Mutating a minibinder against the ribonuclease VapC

The target is the ribonuclease VapC from Thermoprotei.

Target sequence: MTSYTEKVVIDTSYFVAYLNKRDRHHAEALKLSKVLENYHPYITDHILDELVTYFSYRVDRRHAASVAEAILKKIDEGGLDIVLADREILTQALTYLKKYDRDLSFTDCITLATMDQLATSHILTFDSDFDNVTLLKTRKRVVNIRWLY

Starting binder sequence: MDLSKMTRKELYKLLKKAREKYKGDKEARSAISSFIAFLENGGSFEKLMERSASNPDLAKKVEKALEE

Predicted structure:
């Protein structure tokens, strides 16, 4: 049987939990890092932006840069892919923003639009705001792989 | 309970009931929602059962919801 490695989009909450030993989800994020070996992992540029901002304020700018450099290195090595939000993704994200008012940030909507472009229903997040979301392009429900391992 | 002896339709109905019971428990609802989404997307029943066996906290939450 031919099978594809499933694509997954990873949001900010996973990386924060993985990188911060004091995060309440740290131990779970470590377990999930092994689960990610079974997927093609993606981030958006907006998620990288959020990570740099988060660590800049929580630690310092030197540490935040170090986190970003490590992520960029993993992208260079083929262990993670990045999707840049172009006009098509931004336009589609605005459609999600109008549909799922109050529960999703614009960065969350860009994540959903990116999942449409990648044709994947799989996300890795500690944020329940993605629960019960239907993807507009594929009409598939968002599945959080946090619970599927 | 033995989830491996349930049909796909029975499991789907069970998960929907459990989700309603846990509407105040954010993590339980989130986990159940992803199981429901996986099945609604046409995901393999065997793969869902295999993954449930590797996540005992979720199995406990589903069982607890159904006992009450």
């Amino acid at each position: 049987m031919t099978s594809y490695t499933e694509k997954v989009v990873i949001d900010t909450s996973y990386f924060v939990a993985y990188l911060n030993k004091r995060d309440r989800h740290h131990a779970e994020a470590l377990k999930l890092s092994k689960v990610l070996e079974n997927y093609h992992p993606y981030i958006t540029d907006h998620i990288l932006d959020e990570l740099v901002t988060y660590f800049s304020y929580r630690v310092d700018r030197r540490h935040a840069a170090s986190v970003a450099e490590a992520i960029l290195k993993k992208i260079d090595e083929g262990g993670l892919d990045i999707v840049l939000a172009d006009r098509e993704i931004l336009t589609q994200a605005l459609t999600y923003l109008k549909k799922y008012d109050r529960d999703l940030s614009f960065t969350d909507c860009i994540t959903l639009a990116t999942m449409d472009q990648l044709a994947t229903s799989h996300i890795l997040t500690f944020d329940s705001d993605f629960d019960n979301v239907t993807l507009l392009k594929t009409r598939k429900r968002v599945v959080n792989i946090r619970w599927l391992y | 309970m033995d989830l491996s002896k349930m049909t796909r339709k029975e499991l789907y109905k069970l998960l929907k009931k459990a989700r309603e019971k846990y509407k105040g428990d954010k993590e339980a609802r989130s986990a159940i929602s992803s199981f429901i989404a996986f099945l609604e997307n046409g995901g393999s029943f065997e793969k869902l059962m295999e993954r449930s066996a590797s996540n005992p906290d979720l199995a406990k939450k589903v069982e607890k919801a159904l006992e009450e």

All structures and binding effects described here were computed rather than measured.

The first variant combined S30I and F35I in the binder's second helix. Ser30 had hydrogen-bonded to the target's Asp131 and Trp147 and rested against the tryptophan, while Phe35 lay against Trp147 and Leu148. Predicted binding was weaker, and no reliable pose emerged. Either the lost hydroxyl or the lost ring could have been responsible.

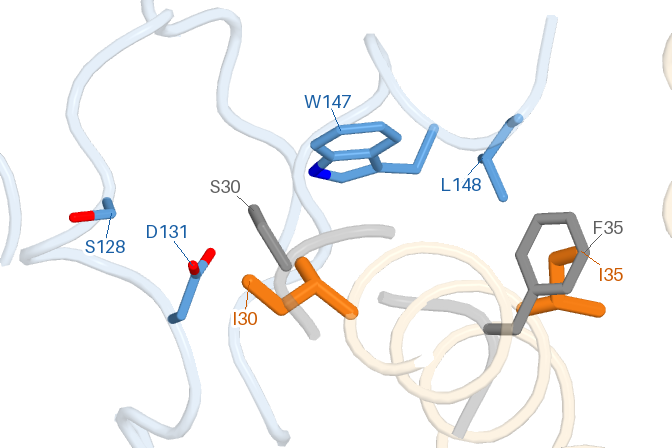
S30I and F35I near the target's Asp131, Trp147 and Leu148, with old side chains in gray, new ones in orange and target residues in blue. Each close-up shows one of several predicted models, with close polar atoms joined by dashes; only those that persist from model to model count as bonds in the text.

S30T changed the same serine on its own. Predicted affinity was far lower, again without a dependable pose. Threonine keeps the hydroxyl, so the inference is that the space beside the target's Asp131 and Trp147 could not take an extra branch.

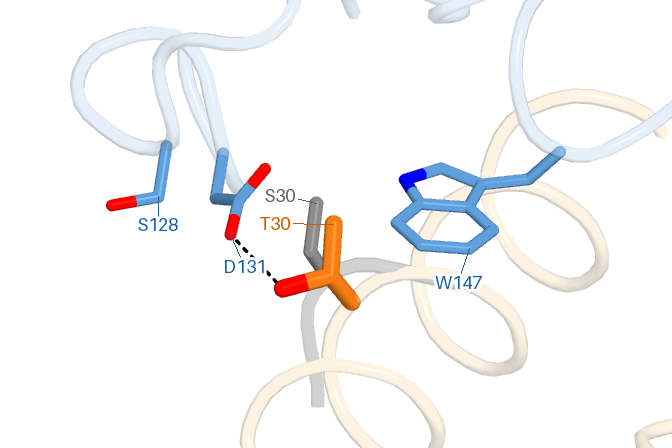
S30T beside the target's Ser128, Asp131 and Trp147.

N41W replaced a binder asparagine that hydrogen-bonded to the target's Ser121 and the backbone of Arg141, and leaned on Lys140. The calculation strongly disfavored it and could not place the binder with confidence. A bulky indole probably could not reproduce the amide's bonds.

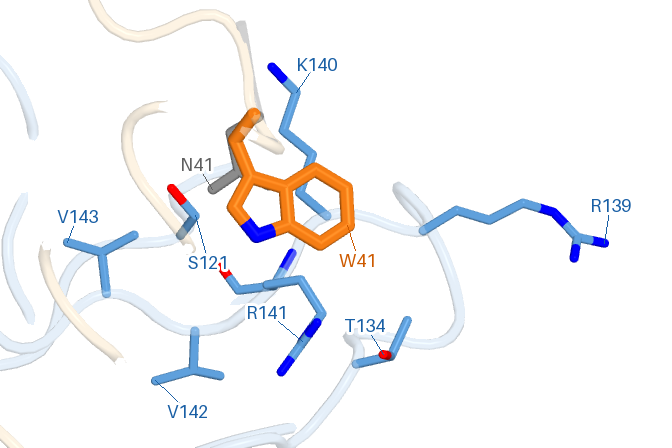
N41W, laid onto the earlier design's pose, near the target's Ser121, Lys140 and Arg141.

S33I altered a serine that touched the target's Asp131 and hydrogen-bonded to Asn132. This variant was expected to be a stronger binder and became the working design. Ile33 packed against both residues, although the binder also lost the hydrogen bonds from Arg19 to Asn132 and from Ser30 to Trp147. Covering this surface with a larger nonpolar side chain apparently outweighed those losses.

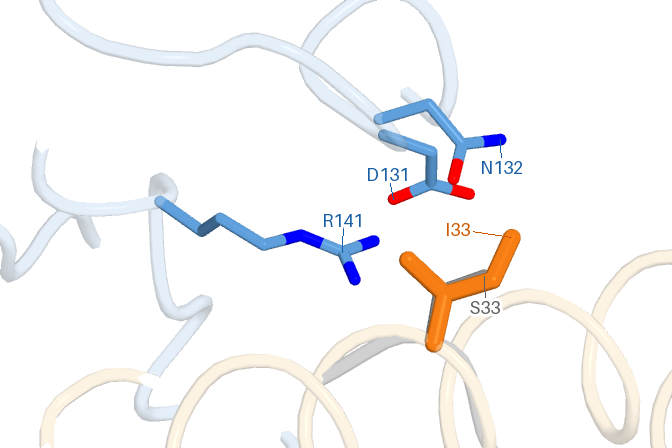
S33I with the target's Asp131, Asn132 and Arg141.

S30N and N41K came next. Ser30 still bonded to the target's Asp131 and touched Trp147, and Asn41 still bridged Ser121 and the Arg141 backbone. Predicted binding was much weaker, with no trustworthy pose. Asparagine may have crowded position 30, or the new lysine may have been repelled by the target's Lys140 and Arg141.

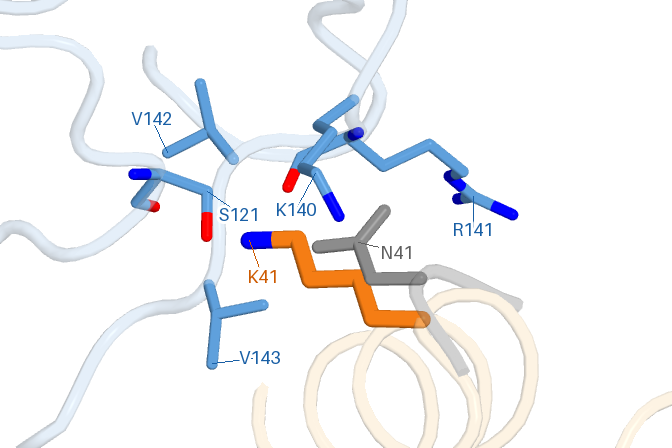
N41K, overlaid on the earlier design's pose, among the target's Ser121, Lys140 and Arg141.

I33F was paired with R51W. Ile33 lay on the target's Asp131 and Asn132, while Arg51, in the binder's third helix, touched Leu148 and bonded to its backbone. The calculation disfavored the pair. Phe33 kept the same partners, and Trp51 bonded to the Trp147 backbone and packed against Trp147, Leu148 and Tyr149. The binder's Leu58 reached Trp147 as Phe35 lost it. These contacts did not clearly explain the decline.

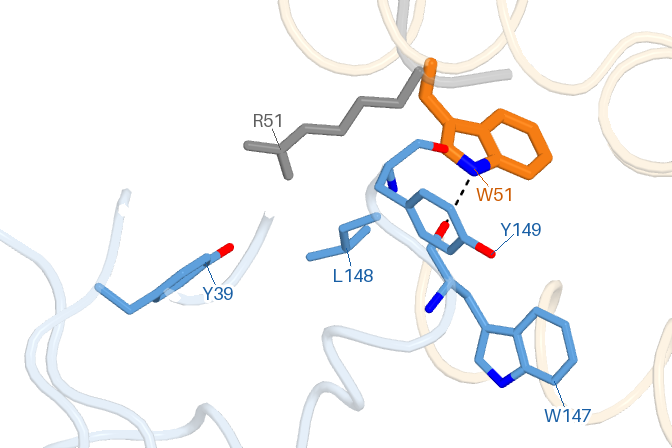
R51W beside the target's Trp147, Leu148 and Tyr149.

S34W replaced a serine that bonded to the backbone of the target's Asn144 and sat against Trp147. Predicted affinity fell sharply, and the pose became uncertain. Tryptophan was probably too large for a position so close to the target's main chain.

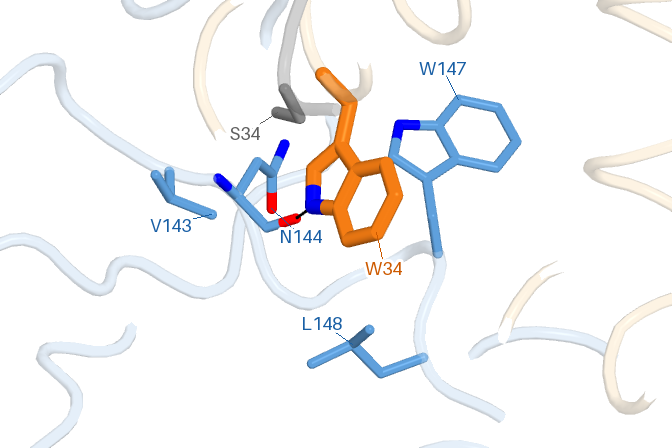
S34W near the target's Val143, Asn144 and Trp147.

E27D shortened a binder glutamate that formed a salt bridge with the target's Arg146 and touched Trp147. Predicted binding was essentially unchanged, so the working design kept glutamate. Asp27 made the same contacts, suggesting that either acid could reach the flexible arginine.

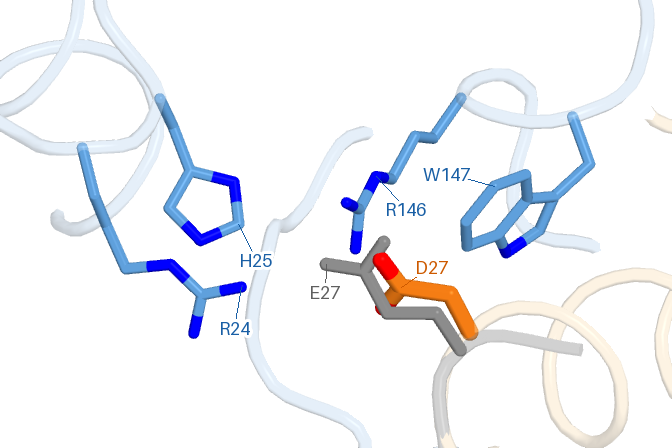
E27D with the target's Arg146 and Trp147.

N41S returned to the asparagine linking the target's Ser121 and Arg141. The result was expected to be a weaker binder. Ser41 had no stable partner, and the binder's Phe38 and Glu40 stopped packing against Val143 and Arg141, respectively. Serine seemed too short to span the gap.

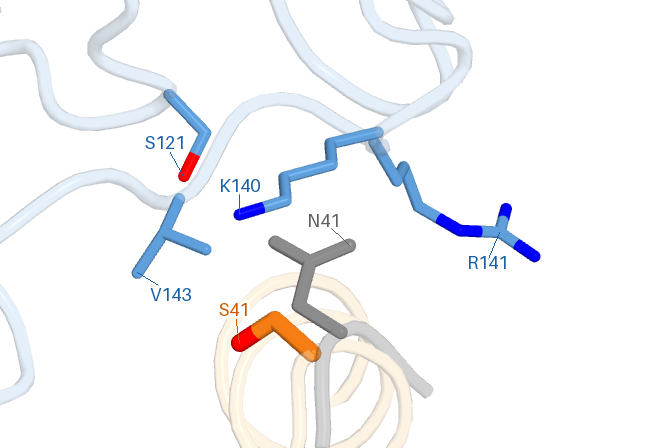
N41S facing the target's Ser121, Lys140 and Arg141.

Another variant joined I33V, trimming the side chain over the target's Asp131 and Asn132, with N41D, at the bridge between Ser121 and Arg141. Predicted affinity was much lower, and no convincing pose was found. Valine covers less surface, and aspartate cannot donate a hydrogen bond as the amide can, but their effects could not be separated.

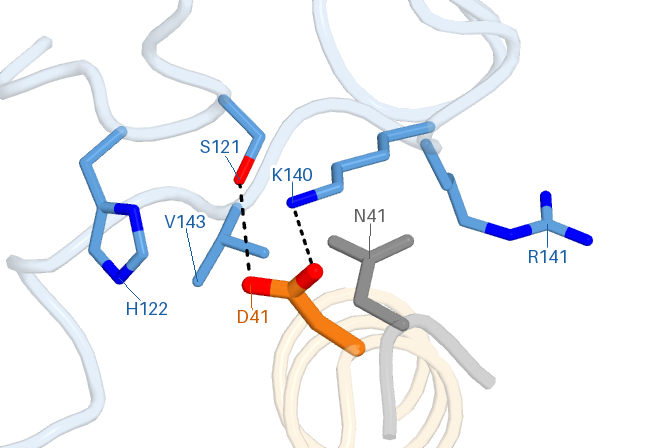
N41D near the target's Ser121, Lys140 and Arg141.

N41Q lengthened that same bridging side chain by one carbon. The calculation rated it about level with the working design, and Asn41 stayed. Gln41 preserved the bonds to the target's Ser121 and Arg141 backbone and the contact with Lys140, though the binder's Phe35, Glu40 and Arg51 each gave up an interaction. The amide group appeared to matter more than its exact reach.

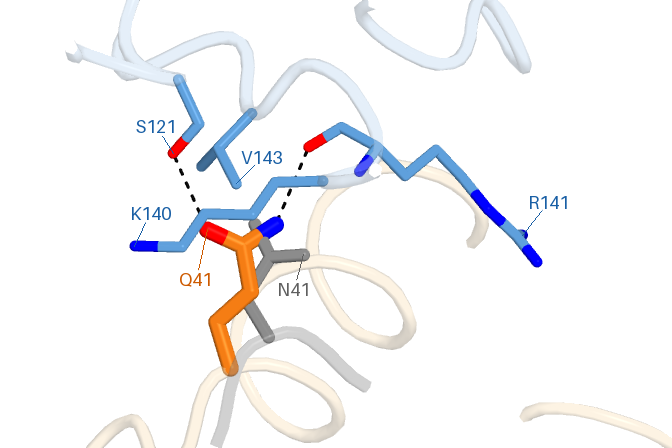
N41Q with the target's Ser121, Lys140 and Arg141.

E40P replaced a glutamate that lay against the target's Arg141 and formed a salt bridge with it. Predicted binding was far weaker, with no reliable placement of the binder. Proline removes the charge and lacks the backbone NH that a helix uses, so it may have damaged both the contact and the fold.

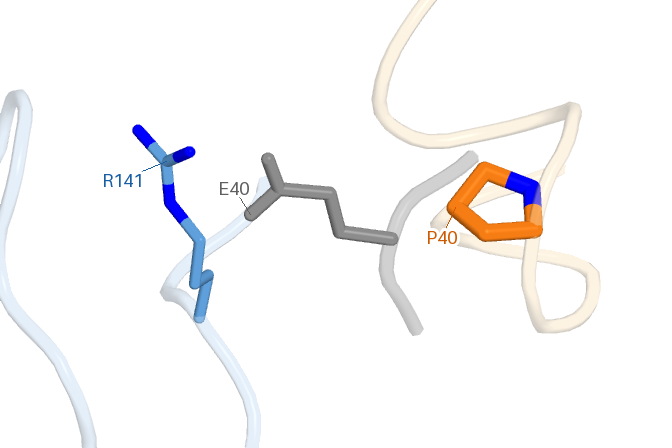
E40P, laid onto the earlier design's pose, beside the target's Arg141.

F38Y added a hydroxyl to a binder ring that rested on the target's Val143 and Leu148. Predicted affinity barely moved, and phenylalanine was retained. Tyr38 touched only Val143, and its hydroxyl found no bonding partner on this nonpolar patch.

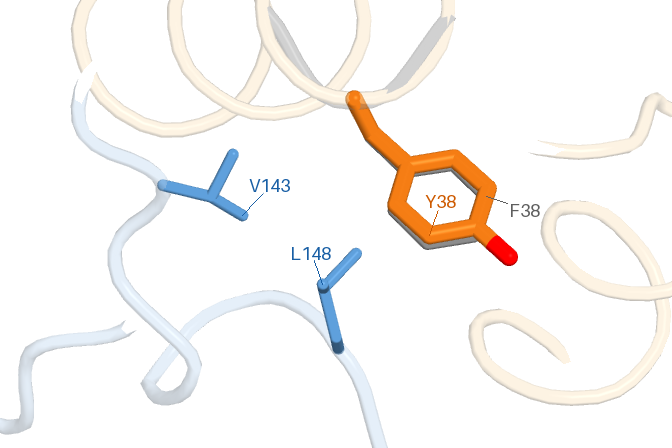
F38Y next to the target's Val143 and Leu148.

S34N revisited the serine held against the target's Asn144 backbone and Trp147. The calculation favored this variant, which became the working design. Asn34 kept both interactions, packed against Asn144 and added a hydrogen bond to Asp131. Elsewhere in the binder, Ser30 regained its bond to Trp147, Asn41 settled against Arg141, and Arg19 was no longer near that like charge, while Phe35 lost Leu148. A compact amide probably supplied extra bonding without tryptophan's bulk.

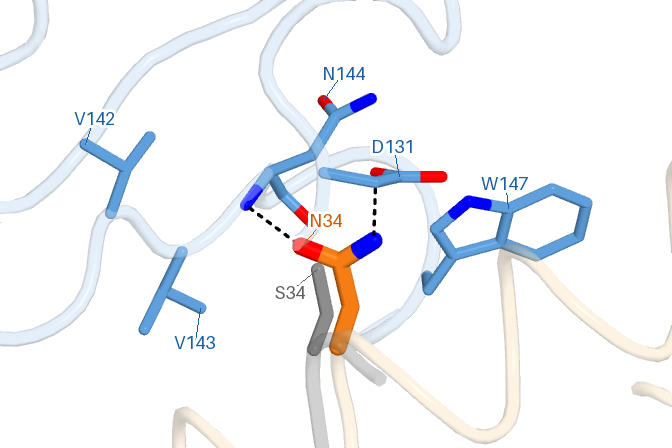
S34N among the target's Asp131, Asn144 and Trp147.

I36V and N41P were then tried together. Ile36 only grazed the target's Arg141, whereas Asn41 bonded to Ser121 and the Arg141 backbone and packed on Lys140 and Arg141. The variant was expected to be a much weaker binder, and its pose was unresolved. Losing the amide to a helix-breaking proline was a plausible cause, though neither mutation was tested alone.

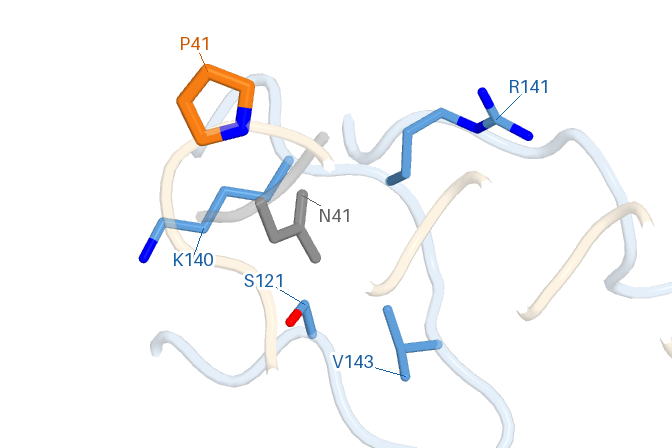
N41P near the target's Ser121, Lys140 and Arg141.

R19L was combined with A37G. Arg19, in the binder's first helix, by now only brushed the target's Asn132, and Ala37 packed against Arg141. Predicted binding was stronger, and both mutations entered the working design. Leu19 had no lasting target contact, and Gly37 just skimmed Arg141 and Val143. The new contacts lay elsewhere: the binder's Leu48 and Leu58 reached Leu148, and Asp57 formed a salt bridge with Lys31, while Phe38 stopped packing on Val143 and Arg51 on Leu148. This suggested an indirect effect on how the helices sat.

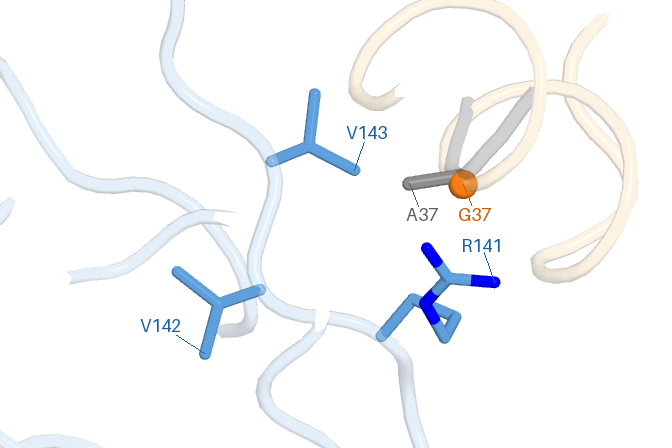
A37G beside the target's Arg141, Val142 and Val143.

G37A restored the methyl group where glycine had scarcely met the target's Arg141 and Val143. Predicted affinity was about the same, so Gly37 remained. Ala37 packed against Arg141 again. Because the gain survived this reversal, R19L was its likelier source, although Leu19's lack of contacts left the reason unclear.

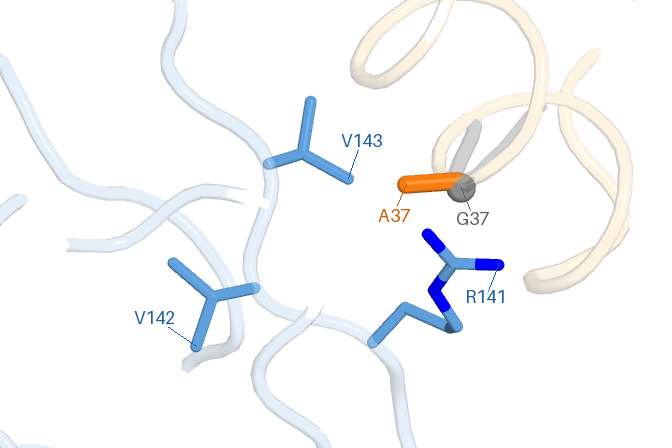
G37A with the target's Arg141, Val142 and Val143.

The best design carried R19L, S33I, S34N and A37G. Its predicted binding was far stronger than the starting design's, and its interface was modelled with confidence.

Final binder sequence: MDLSKMTRKELYKLLKKALEKYKGDKEARSAIINFIGFLENGGSFEKLMERSASNPDLAKKVEKALEE

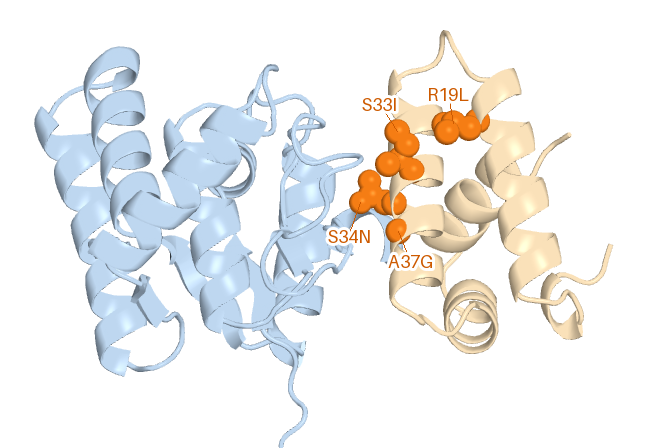
The final complex, with the target in pale blue, the binder in pale orange and the side chains that differ from the start as orange spheres.

The predictions favor a binder whose second helix lies along the target's Asp131, Asn132 and the stretch from Lys140 to Leu148. They prefer small, polar serine at binder position 30, isoleucine at 33 to cover Asp131 and Asn132, and asparagine at 34 to link Asp131 with the Asn144 backbone. Position 41 does best with an amide, asparagine or glutamine, bridging Ser121 and the Arg141 backbone. Acids at 27 and 40 pair with the target's Arg146 and Arg141, and aromatic rings at 35 and 38 cover Trp147 and Leu148. Beyond that helix, the binder's Leu48 and Leu58 add packing on Leu148, while Asp57 and Lys61 pair with the target's Lys31 and Glu28.

The calculations accept either acid at 27, glycine or alanine at 37 and tyrosine at 38, and they lean toward leucine over arginine at 19. They argue against enlarging position 30, placing tryptophan at 34 or 41, giving up the amide at 41, or putting proline into this part of the second helix.